Student: The target is a NUDIX hydrolase, with this sequence: MSESLEGDGPLADRFEERPVVASETVFRGRVWDVVSETVDLGEAGAVTREFVRHPGAVAVAAVDAEGRIALIQQYRHPVRTFEWEIPAGLLDVEGEAPHVGAARELHEEADLVAGTWHVLADYVSSPGGLDEALRIYLARDLSPVPHEDRHTRDGEELGMPLRWVPLEQVRDAFLAGDLHNATMGIAALAALASREQGWSTLRPVDAPWPRRSA

The starting nanobody, numbered sequentially along its chain, is: EVQLVESGGGLVQAGGSLRLFCAASGFTVSNAQTAWLRQAPGKRREWVATIGKYIPIFYADSVKDRFTISRDNAKNTVSLQMNSLKPEDTAIYFCARVESRSRLRGKRLIQYWGQGTQVTVSS

The two are predicted to dock like this:
């Protein structure tokens, strides 16, 4: 309570874990586990929260010299939607650095290689229900993978359309309510904002990432 | 059957060099993503370098400009040239391969590991 009134400091989130007094997995899904944790919030007392445990994710805003971003369309059953998204993948390879995973996903999902990589933005997707943290990379200096070397797709990845869209068009469609994917929307808006500032907001691929390194 | 066998470890004085090798069977290194990782006593396994077909070669900041990852397609090996070694580089070094079975979120990737080779850097 008193700590929220100390907002005169720098505008920044604090990564400070409260004491976990109990923790158990209450459902083991095929892909995801649901965890129940009881947390000591001090003056607020102890509370219990159920959430989905998530390995974290990376995503790639692949932007060409003409200011277009590579979008892919994927069916997302929980929201019953064919969403326009950017290439993305889970951080589920032990010891793989996040930017290495991002480069792999760019190849596998979009058949692209990028020569220049930066961190564009970090965000948390739905912290009331899962502990997912995402890092969005900006990938530039793009080259296509030759057709004979492209990754074979299966399952829901079969027939995933790829579309090159000007960033301004993505912004306009997102603001009009025609596009809904949060990672893609943040990526397009952040890329536009960064470009307007001469790309001065970009961070190195190994920039600190408190939620990942903690 | 995928197998990875590391070799080339040993004892070396600080400032010295070693070359590690990862001999691969059951896959072709020219078509795969292969990484070197290391684990110092009491620490988590840490990524060192990665080489793949269609990704840039990447290095951990702690080894950048001192280590070089490469592959020899004729011998089906990946190697790690380690120069200007420091006592902090002392670790067991592993090579690992990632095999993607599906790119759907939530699908488990298959990762293969070697047994590791010890590198000890004395002051």
């Amino acid at each position: 309570m008193s700590e929220s009134l100390e907002g005169d400091g720098p505008l920044a989130d604090r990564f400070e874990e409260r004491p976990v007094v109990a923790s158990e997995t209450v459902f083991r899904g095929r892909v995801w586990d649901v965890v129940s944790e009881t947390v000591d919030l001090g003056e607020a007392g102890a509370v219990t929260r159920e959430f989905v445990r998530h390995p974290g994710a990376v995503a790639v805003a692949a932007v060409d010299a003409e200011g277009r971003i590579a979008l892919i369309q994927q069916y997302r059953h929980p929201v019953r939607t064919f969403e326009w998204e950017i290439p993305a993948g889970l951080l589920d390879v032990e010891g793989e650095a996040p930017h290495v995973g991002a480069a792999r996903e760019l190849h596998e999902e979009a058949d692209l290689v990028a020569g220049t990589w930066h961190v564009l933005a970090d965000y948390v997707s739905s912290p009331g229900g899962l502990d997912e943290a995402l890092r969005i990379y900006l990938a530039r200096d793009l080259s296509p993978v030759p057709h004979e070397d492209r990754h074979t797709r299966d399952g829901e990845e079969l027939g995933m359309p790829l579309r090159w869209v000007p960033l301004e068009q993505v912004r306009d469609a997102f603001l009009a309510g025609d596009l809904h994917n949060a990672t893609m929307g943040i990526a397009a808006l952040a890329a536009l904002a960064s470009r307007e500032q001469g790309w001065s907001t970009l961070r190195p691929v190994d920039a600190p990432w408190p939620r990942r390194s903690a | 059957e995928v197998q990875l066998v590391e070799s080339g470890g040993g004892l070396v004085q600080a400032g010295g060099s070693l070359r590690l090798f990862c001999a691969a069977s059951g896959f072709t290194v020219s078509n795969a993503q292969t990484a070197w990782l290391r684990q110092a006593p009491g620490k988590r396994r840490e990524w060192v370098a990665t080489i793949g077909k269609y990704i840039p070669i990447f290095y951990a900041d702690s080894v950048k400009d001192r280590f070089t990852i490469s592959r020899d397609n004729a011998k089906n090996t990946v190697s790690l040239q380690m120069n200007s070694l420091k006592p902090e580089d002392t670790a067991i070094y592993f090579c690992a391969r990632v095999e993607s079975r599906s790119r759907l979120r939530g699908k488990r990737l298959i990762q293969y590991w070697g047994q590791g080779t010890q590198v000890t850097v004395s002051s």

Tutor: Every structure and effect we discuss comes from a computed prediction, not a measurement.

Student: Is Leu104Ser in the binder harmful or helpful to the complex?

Tutor: Helpful, by prediction, so this variant becomes the parent. In CDR3, Leu104 lies against target Glu156 and Glu157, while serine finds no lasting partner. The binder repositions, its Phe58 reaching target Trp117 and its Ser102 hydrogen-bonding to target His151 and the Thr152 backbone, so the benefit may be indirect.

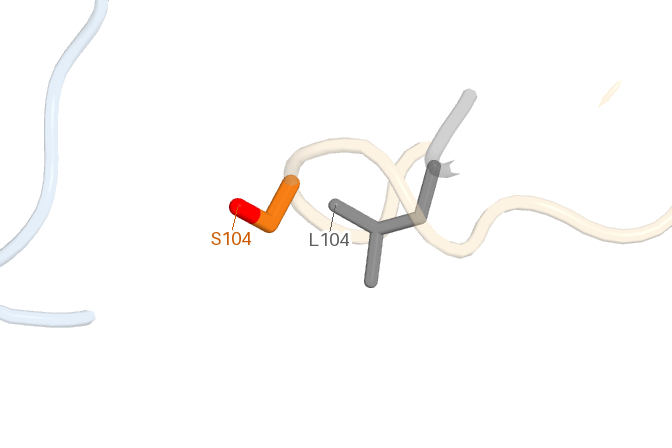
Leu104Ser in the new pose, with the old side chain gray and the new orange; target residues, blue in other close-ups, are too distant to appear. The close-ups each come from a single predicted structure, whose polar contacts are dashed; only those that persist from model to model count as bonds in the text.

Student: Does Pro56Ala help or hurt?

Tutor: It is predicted to hurt badly. Pro56 in CDR2 only grazes target Ala103, Ala114 and Trp117, yet with alanine the binder cannot be placed reliably. Proline's rigid ring may hold the loop in shape.

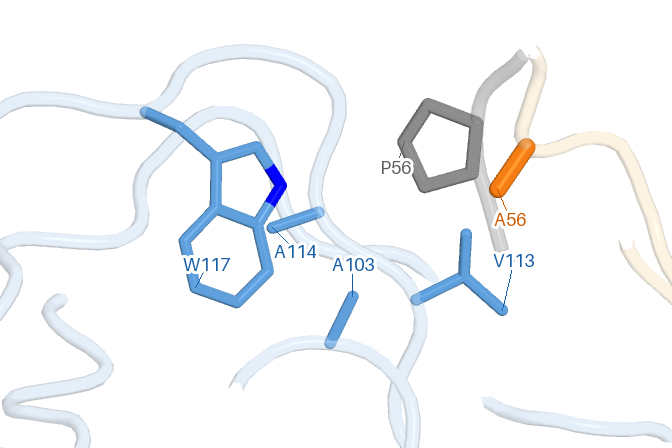
Pro56Ala overlaid on the parent's pose, near target Ala103, Ala114 and Trp117.

Student: Should Phe58Thr be considered a downgrade from the parent?

Tutor: Yes, a predicted downgrade. This CDR2 ring covers target His99, Val100 and Ala103 on a helix, plus Trp117. Threonine keeps only Val100 and the binder moves, suggesting that the patch needs a broad nonpolar side chain.

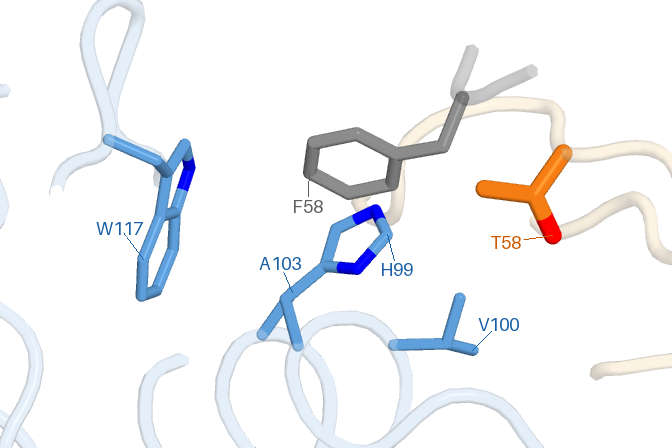
Phe58Thr beside target His99, Val100, Ala103 and Trp117.

Student: I'm worried Lys53Asn + Pro56Val + Val98Phe might wreck binding. Should I be?

Tutor: Yes, binding is predicted to worsen greatly, with no dependable pose. In the parent, Lys53 forms a salt bridge with target Asp149, and Val98 touches target Val93. Losing Pro56 might be enough, but the three effects cannot be separated.

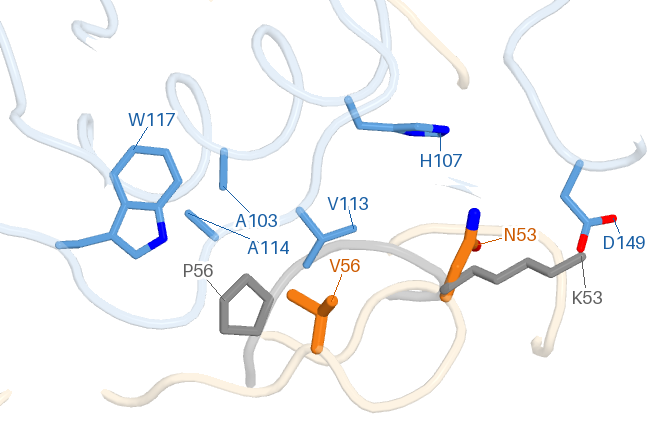
Lys53Asn and Pro56Val overlaid on the parent's pose, near target Ala103, Trp117 and Asp149.

Student: What about Phe58Val + Arg105Glu? Worth it?

Tutor: Probably not; binding is predicted to fall. Valine retains target His99 and Val100 but loses Ala103 and Trp117. In CDR3, Arg105 pairs with target Glu85 and Glu109, whereas glutamate sits near the similarly charged target Asp154. Either change could contribute.

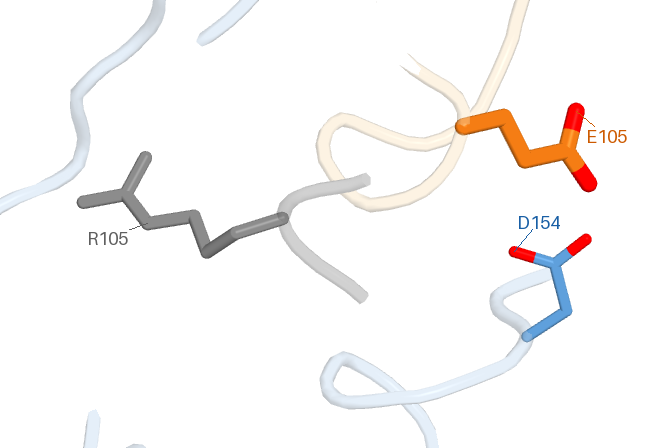
Arg105Glu in the new pose, near target Asp154.

Student: Could Tyr54Glu cost the binder some of its grip?

Tutor: Yes, the modelled grip loosens sharply. Tyr54 in CDR2 nestles against target His107, Val113, Val145 and Pro146 and hydrogen-bonds to Asp149. Glutamate yields no trustworthy pose, plausibly because it removes the ring and brings negative charge toward that aspartate.

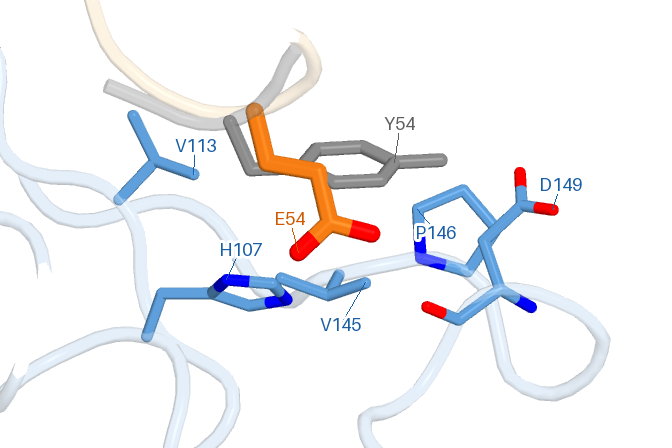
Tyr54Glu overlaid on the parent's pose, among target His107, Val113, Val145, Pro146 and Asp149.

Student: Is Ser102Arg + Arg105Asn + Leu109Phe harmful or helpful?

Tutor: Very harmful, in the prediction. Arg102 trades serine's hydrogen bonds for salt bridges to target Glu105 and Glu109, while binder Lys107 loses its own to target Glu105 and Glu108. Asn105 gives up arginine's charge pairs, and Phe109 meets target Val93 just as leucine does. The new bridges apparently cannot offset the rearrangement.

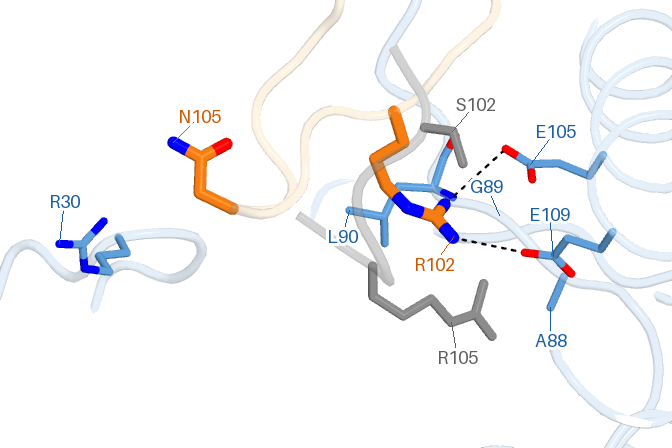
Ser102Arg and Arg105Asn in the new pose, with target Arg30, Glu105 and Glu109.

Student: Does Ser102Lys + Leu109Trp help or hurt?

Tutor: It helps predicted binding and becomes the parent. Trp109 keeps the contact with target Val93, extends to the helix at Arg104, Glu105 and Glu108, and hydrogen-bonds to Glu105. Lys102 loses serine's hydrogen bonds without gaining a stable partner. This variant alone cannot tell us which mutation matters.

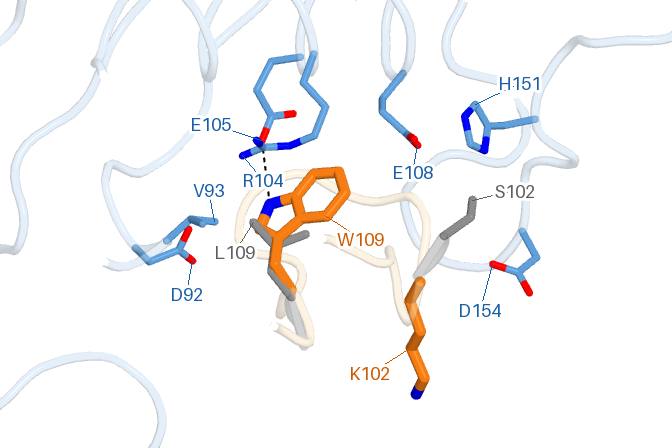
Ser102Lys and Leu109Trp with target Val93, Arg104, Glu105, Glu108 and His151.

Student: Would Gln111Lys count as a downgrade?

Tutor: Yes, a large one is predicted. Gln111 in CDR3 rests on target Val93 and hydrogen-bonds to the Glu94 backbone. Lysine holds neither and the binder shifts, so that specific fit seems more valuable than positive charge near an acidic loop.

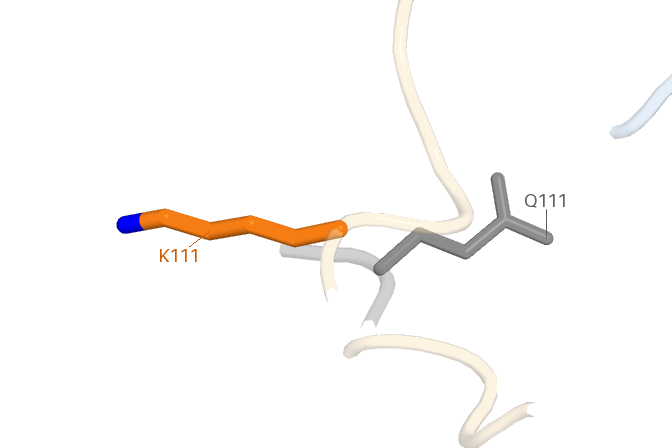
Gln111Lys in the new pose, with no target residue near enough to draw.

Student: Should I worry about Arg105Ser + Trp109Ala + Gln111Arg?

Tutor: Yes, expected binding drops steeply. Arg105 has no persistent contact in this parent, but Ala109 merely brushes target Asp92 and Val93, and Arg111 loses the backbone bond to target Glu94. The shift resembles that with Gln111Lys, though the blame may be shared.

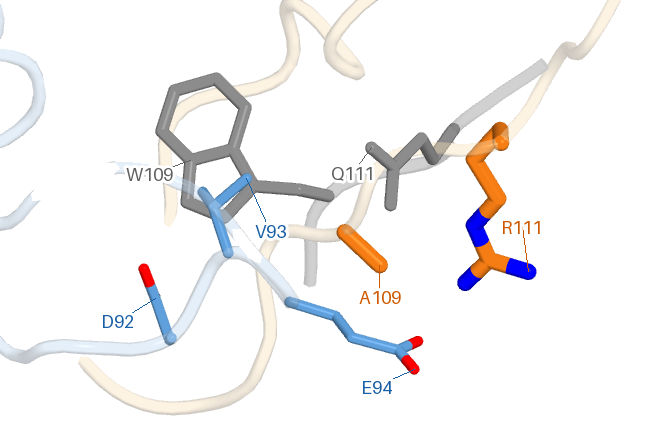
Trp109Ala and Gln111Arg in the new pose, beside target Asp92, Val93 and Glu94.

Student: Is Gln33Glu + Arg105Gly + Trp109Ala worth making?

Tutor: Probably not; predicted binding is far worse, and no convincing pose emerges. Gln33 in CDR1 hydrogen-bonds to target Glu96, which glutamate might repel. Alanine also removes most of the side chain at binder position 109, so the cause is unresolved.

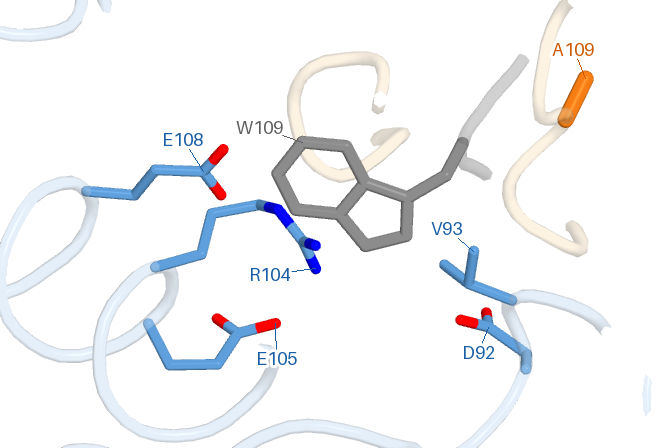
Trp109Ala with target Val93, Arg104, Glu105 and Glu108.

Student: Could Thr50Met + Pro56Glu + Trp109Gly loosen the grip?

Tutor: Yes, severely in the prediction, leaving the binder's placement uncertain. Thr50 in CDR2 sits against target Val100, where methionine may be too bulky. Losing the proline or the tryptophan's packing could equally be responsible.

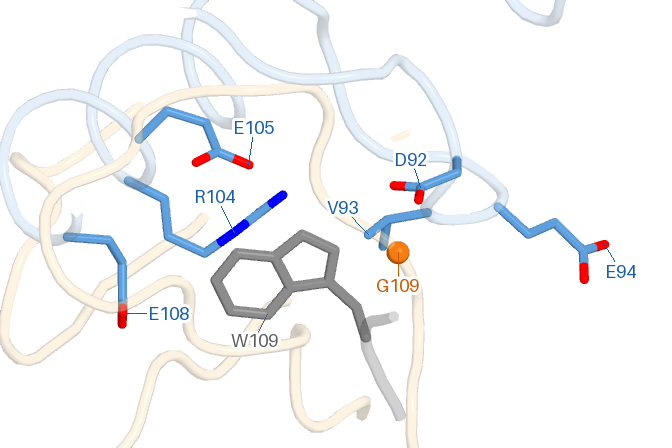
Trp109Gly overlaid on the parent's pose, near target Val93, Arg104, Glu105 and Glu108.

Student: Is Thr50Lys + Ser104Arg harmful or helpful to the complex?

Tutor: Predicted to be very harmful, with no reliable arrangement. Lysine puts a long, charged side chain where threonine meets the nonpolar target Val100. Arginine replaces a serine that only skims target Glu156. Either might disturb the fit.

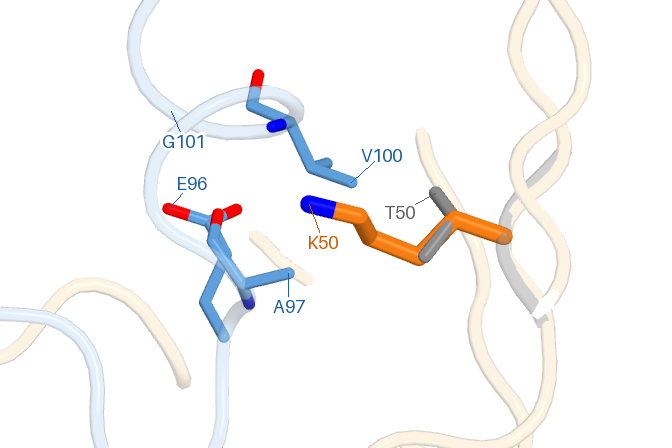
Thr50Lys overlaid on the parent's pose, near target Glu96, Ala97 and Val100.

Student: Does Trp109Leu help or hurt?

Tutor: Neither; predicted binding is about the same, and the parent stays. Leucine touches only target Val93, but binder Ser100 regains a hydrogen bond to target Glu108, and binder Lys107 its bridge to target Glu105. These may compensate. The result also points to Ser102Lys as the source of the earlier gain, although its contacts there don't explain why.

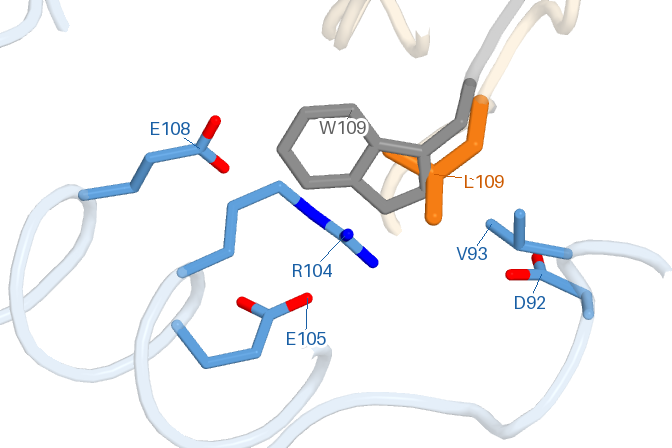
Trp109Leu beside target Val93, Arg104, Glu105 and Glu108.

Student: Should we regard Phe58Tyr + Arg103Ser as a downgrade?

Tutor: Yes, computed binding is weaker. In a shifted pose, Tyr58 touches target Ala97 and Val100 but loses His99, Ala103 and Trp117. Ser103 gives up arginine's faint contacts with target Glu109, Asp154 and Glu157. Tyrosine's hydroxyl may suit its patch poorly, but it isn't tested alone.

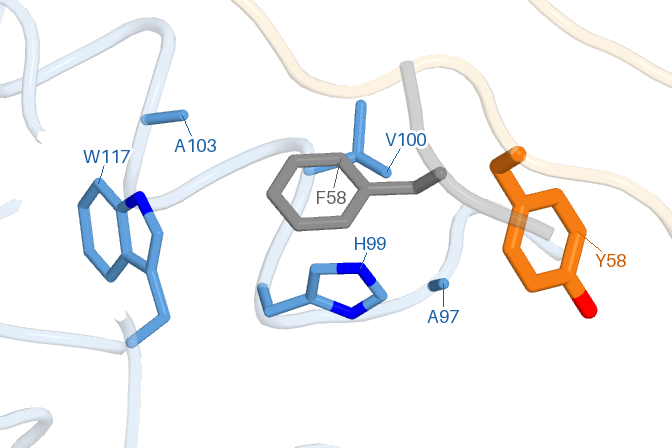
Phe58Tyr with target Ala97, His99, Val100, Ala103 and Trp117.

Student: I'm concerned Pro56Met + Gln111Leu might spoil binding. Should I be?

Tutor: Yes, a large loss is predicted, without a credible pose. Leucine's side chain cannot make glutamine's hydrogen bond to the target Glu94 backbone, and methionine lacks proline's rigidity. Both positions also suffer when mutated singly.

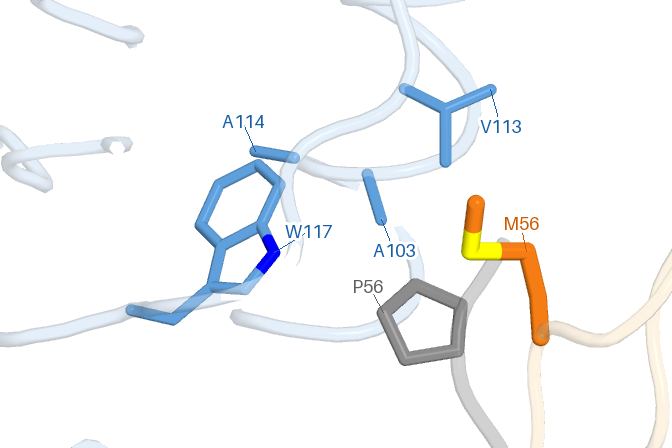
Pro56Met overlaid on the parent's pose, near target Ala103, Ala114 and Trp117.

Student: How about Thr34Val + Arg105Gly + Trp109Leu? Worth it?

Tutor: Probably, yes. A gain is predicted, making this the parent. Leu109 again keeps only target Val93, while binder Ser100 and Lys107 recover their bonds to the helix. That swap is neutral alone, so Thr34Val in CDR1 or Arg105Gly probably contributes. Neither position contacts the target steadily before or after, so an effect on loop shape is only a guess.

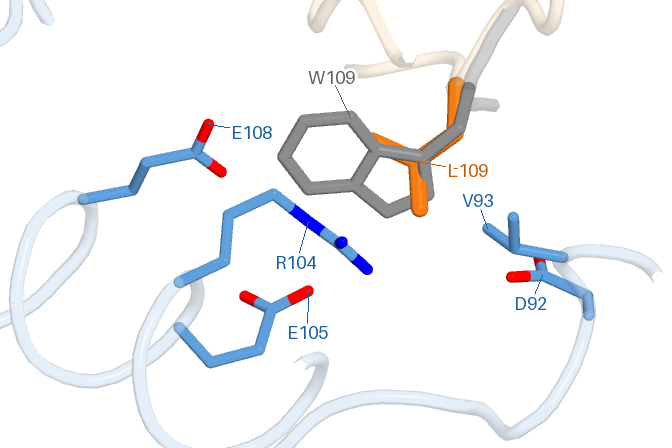
Trp109Leu with target Asp92, Val93, Arg104, Glu105 and Glu108.

Student: Could Tyr54Phe + Gly105Ala + Lys107Arg cost some grip?

Tutor: Yes, the predicted grip loosens. Phe54 keeps the ring contacts but loses the hydrogen bond to target Asp149, and Ala105, like glycine, has no regular partner. Arg107 adds bridges to target Glu109 and Glu157, yet these apparently don't outweigh the cost, wherever it lies.

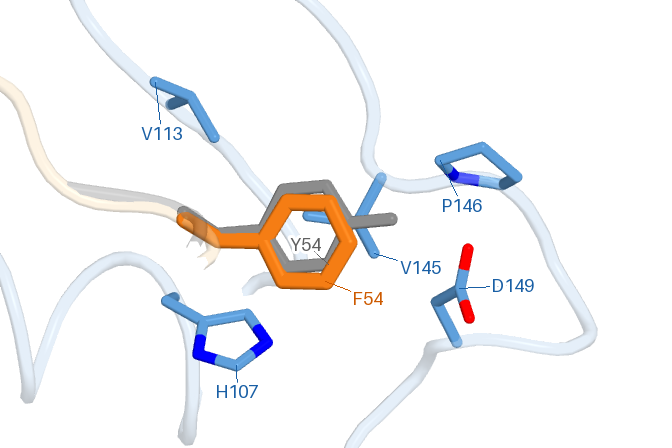
Tyr54Phe among target His107, Val113, Val145, Pro146 and Asp149.

Student: Which design comes out best overall?

Tutor: The one carrying Thr34Val + Ser102Lys + Leu104Ser + Arg105Gly. It is predicted to bind far better than the start, with a confidently modelled interface: EVQLVESGGGLVQAGGSLRLFCAASGFTVSNAQVAWLRQAPGKRREWVATIGKYIPIFYADSVKDRFTISRDNAKNTVSLQMNSLKPEDTAIYFCARVESRKRSGGKRLIQYWGQGTQVTVSS

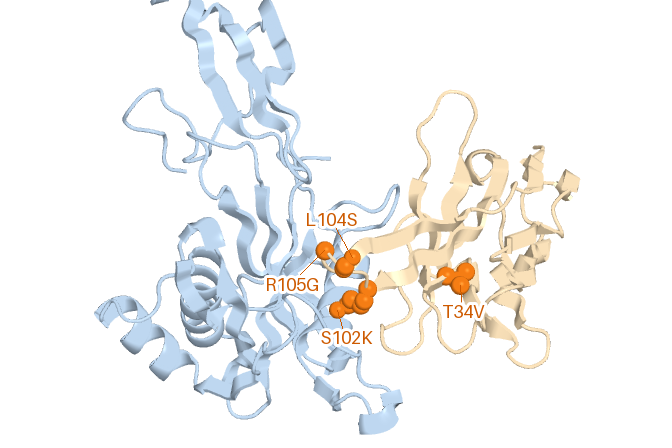
The final complex, with the target pale blue, the binder pale orange and side chains that differ from the start as orange spheres.

Student: So what does this target want from a binder?

Tutor: In CDR2, the predictions favor tyrosine at 54, reaching target His107 and Asp149, and phenylalanine at 58, covering the helix around target Val100. They also favor keeping Pro56, despite its light contacts, and less certainly a compact Thr50 and a positive Lys53.

In CDR3, they favor Gln111 bonding to the target Glu94 backbone, and leucine or tryptophan at 109 against target Val93. A small serine suits binder position 104. In the best design, Lys102 pairs with target Glu157, and Lys107 with target Glu105 and Glu108.

They argue against replacing the binder's proline, shrinking Phe58, or putting an acid at 54 or a base at 111. Although this surface is acidic, extra positive charge or extra salt bridges do not reliably improve predicted binding.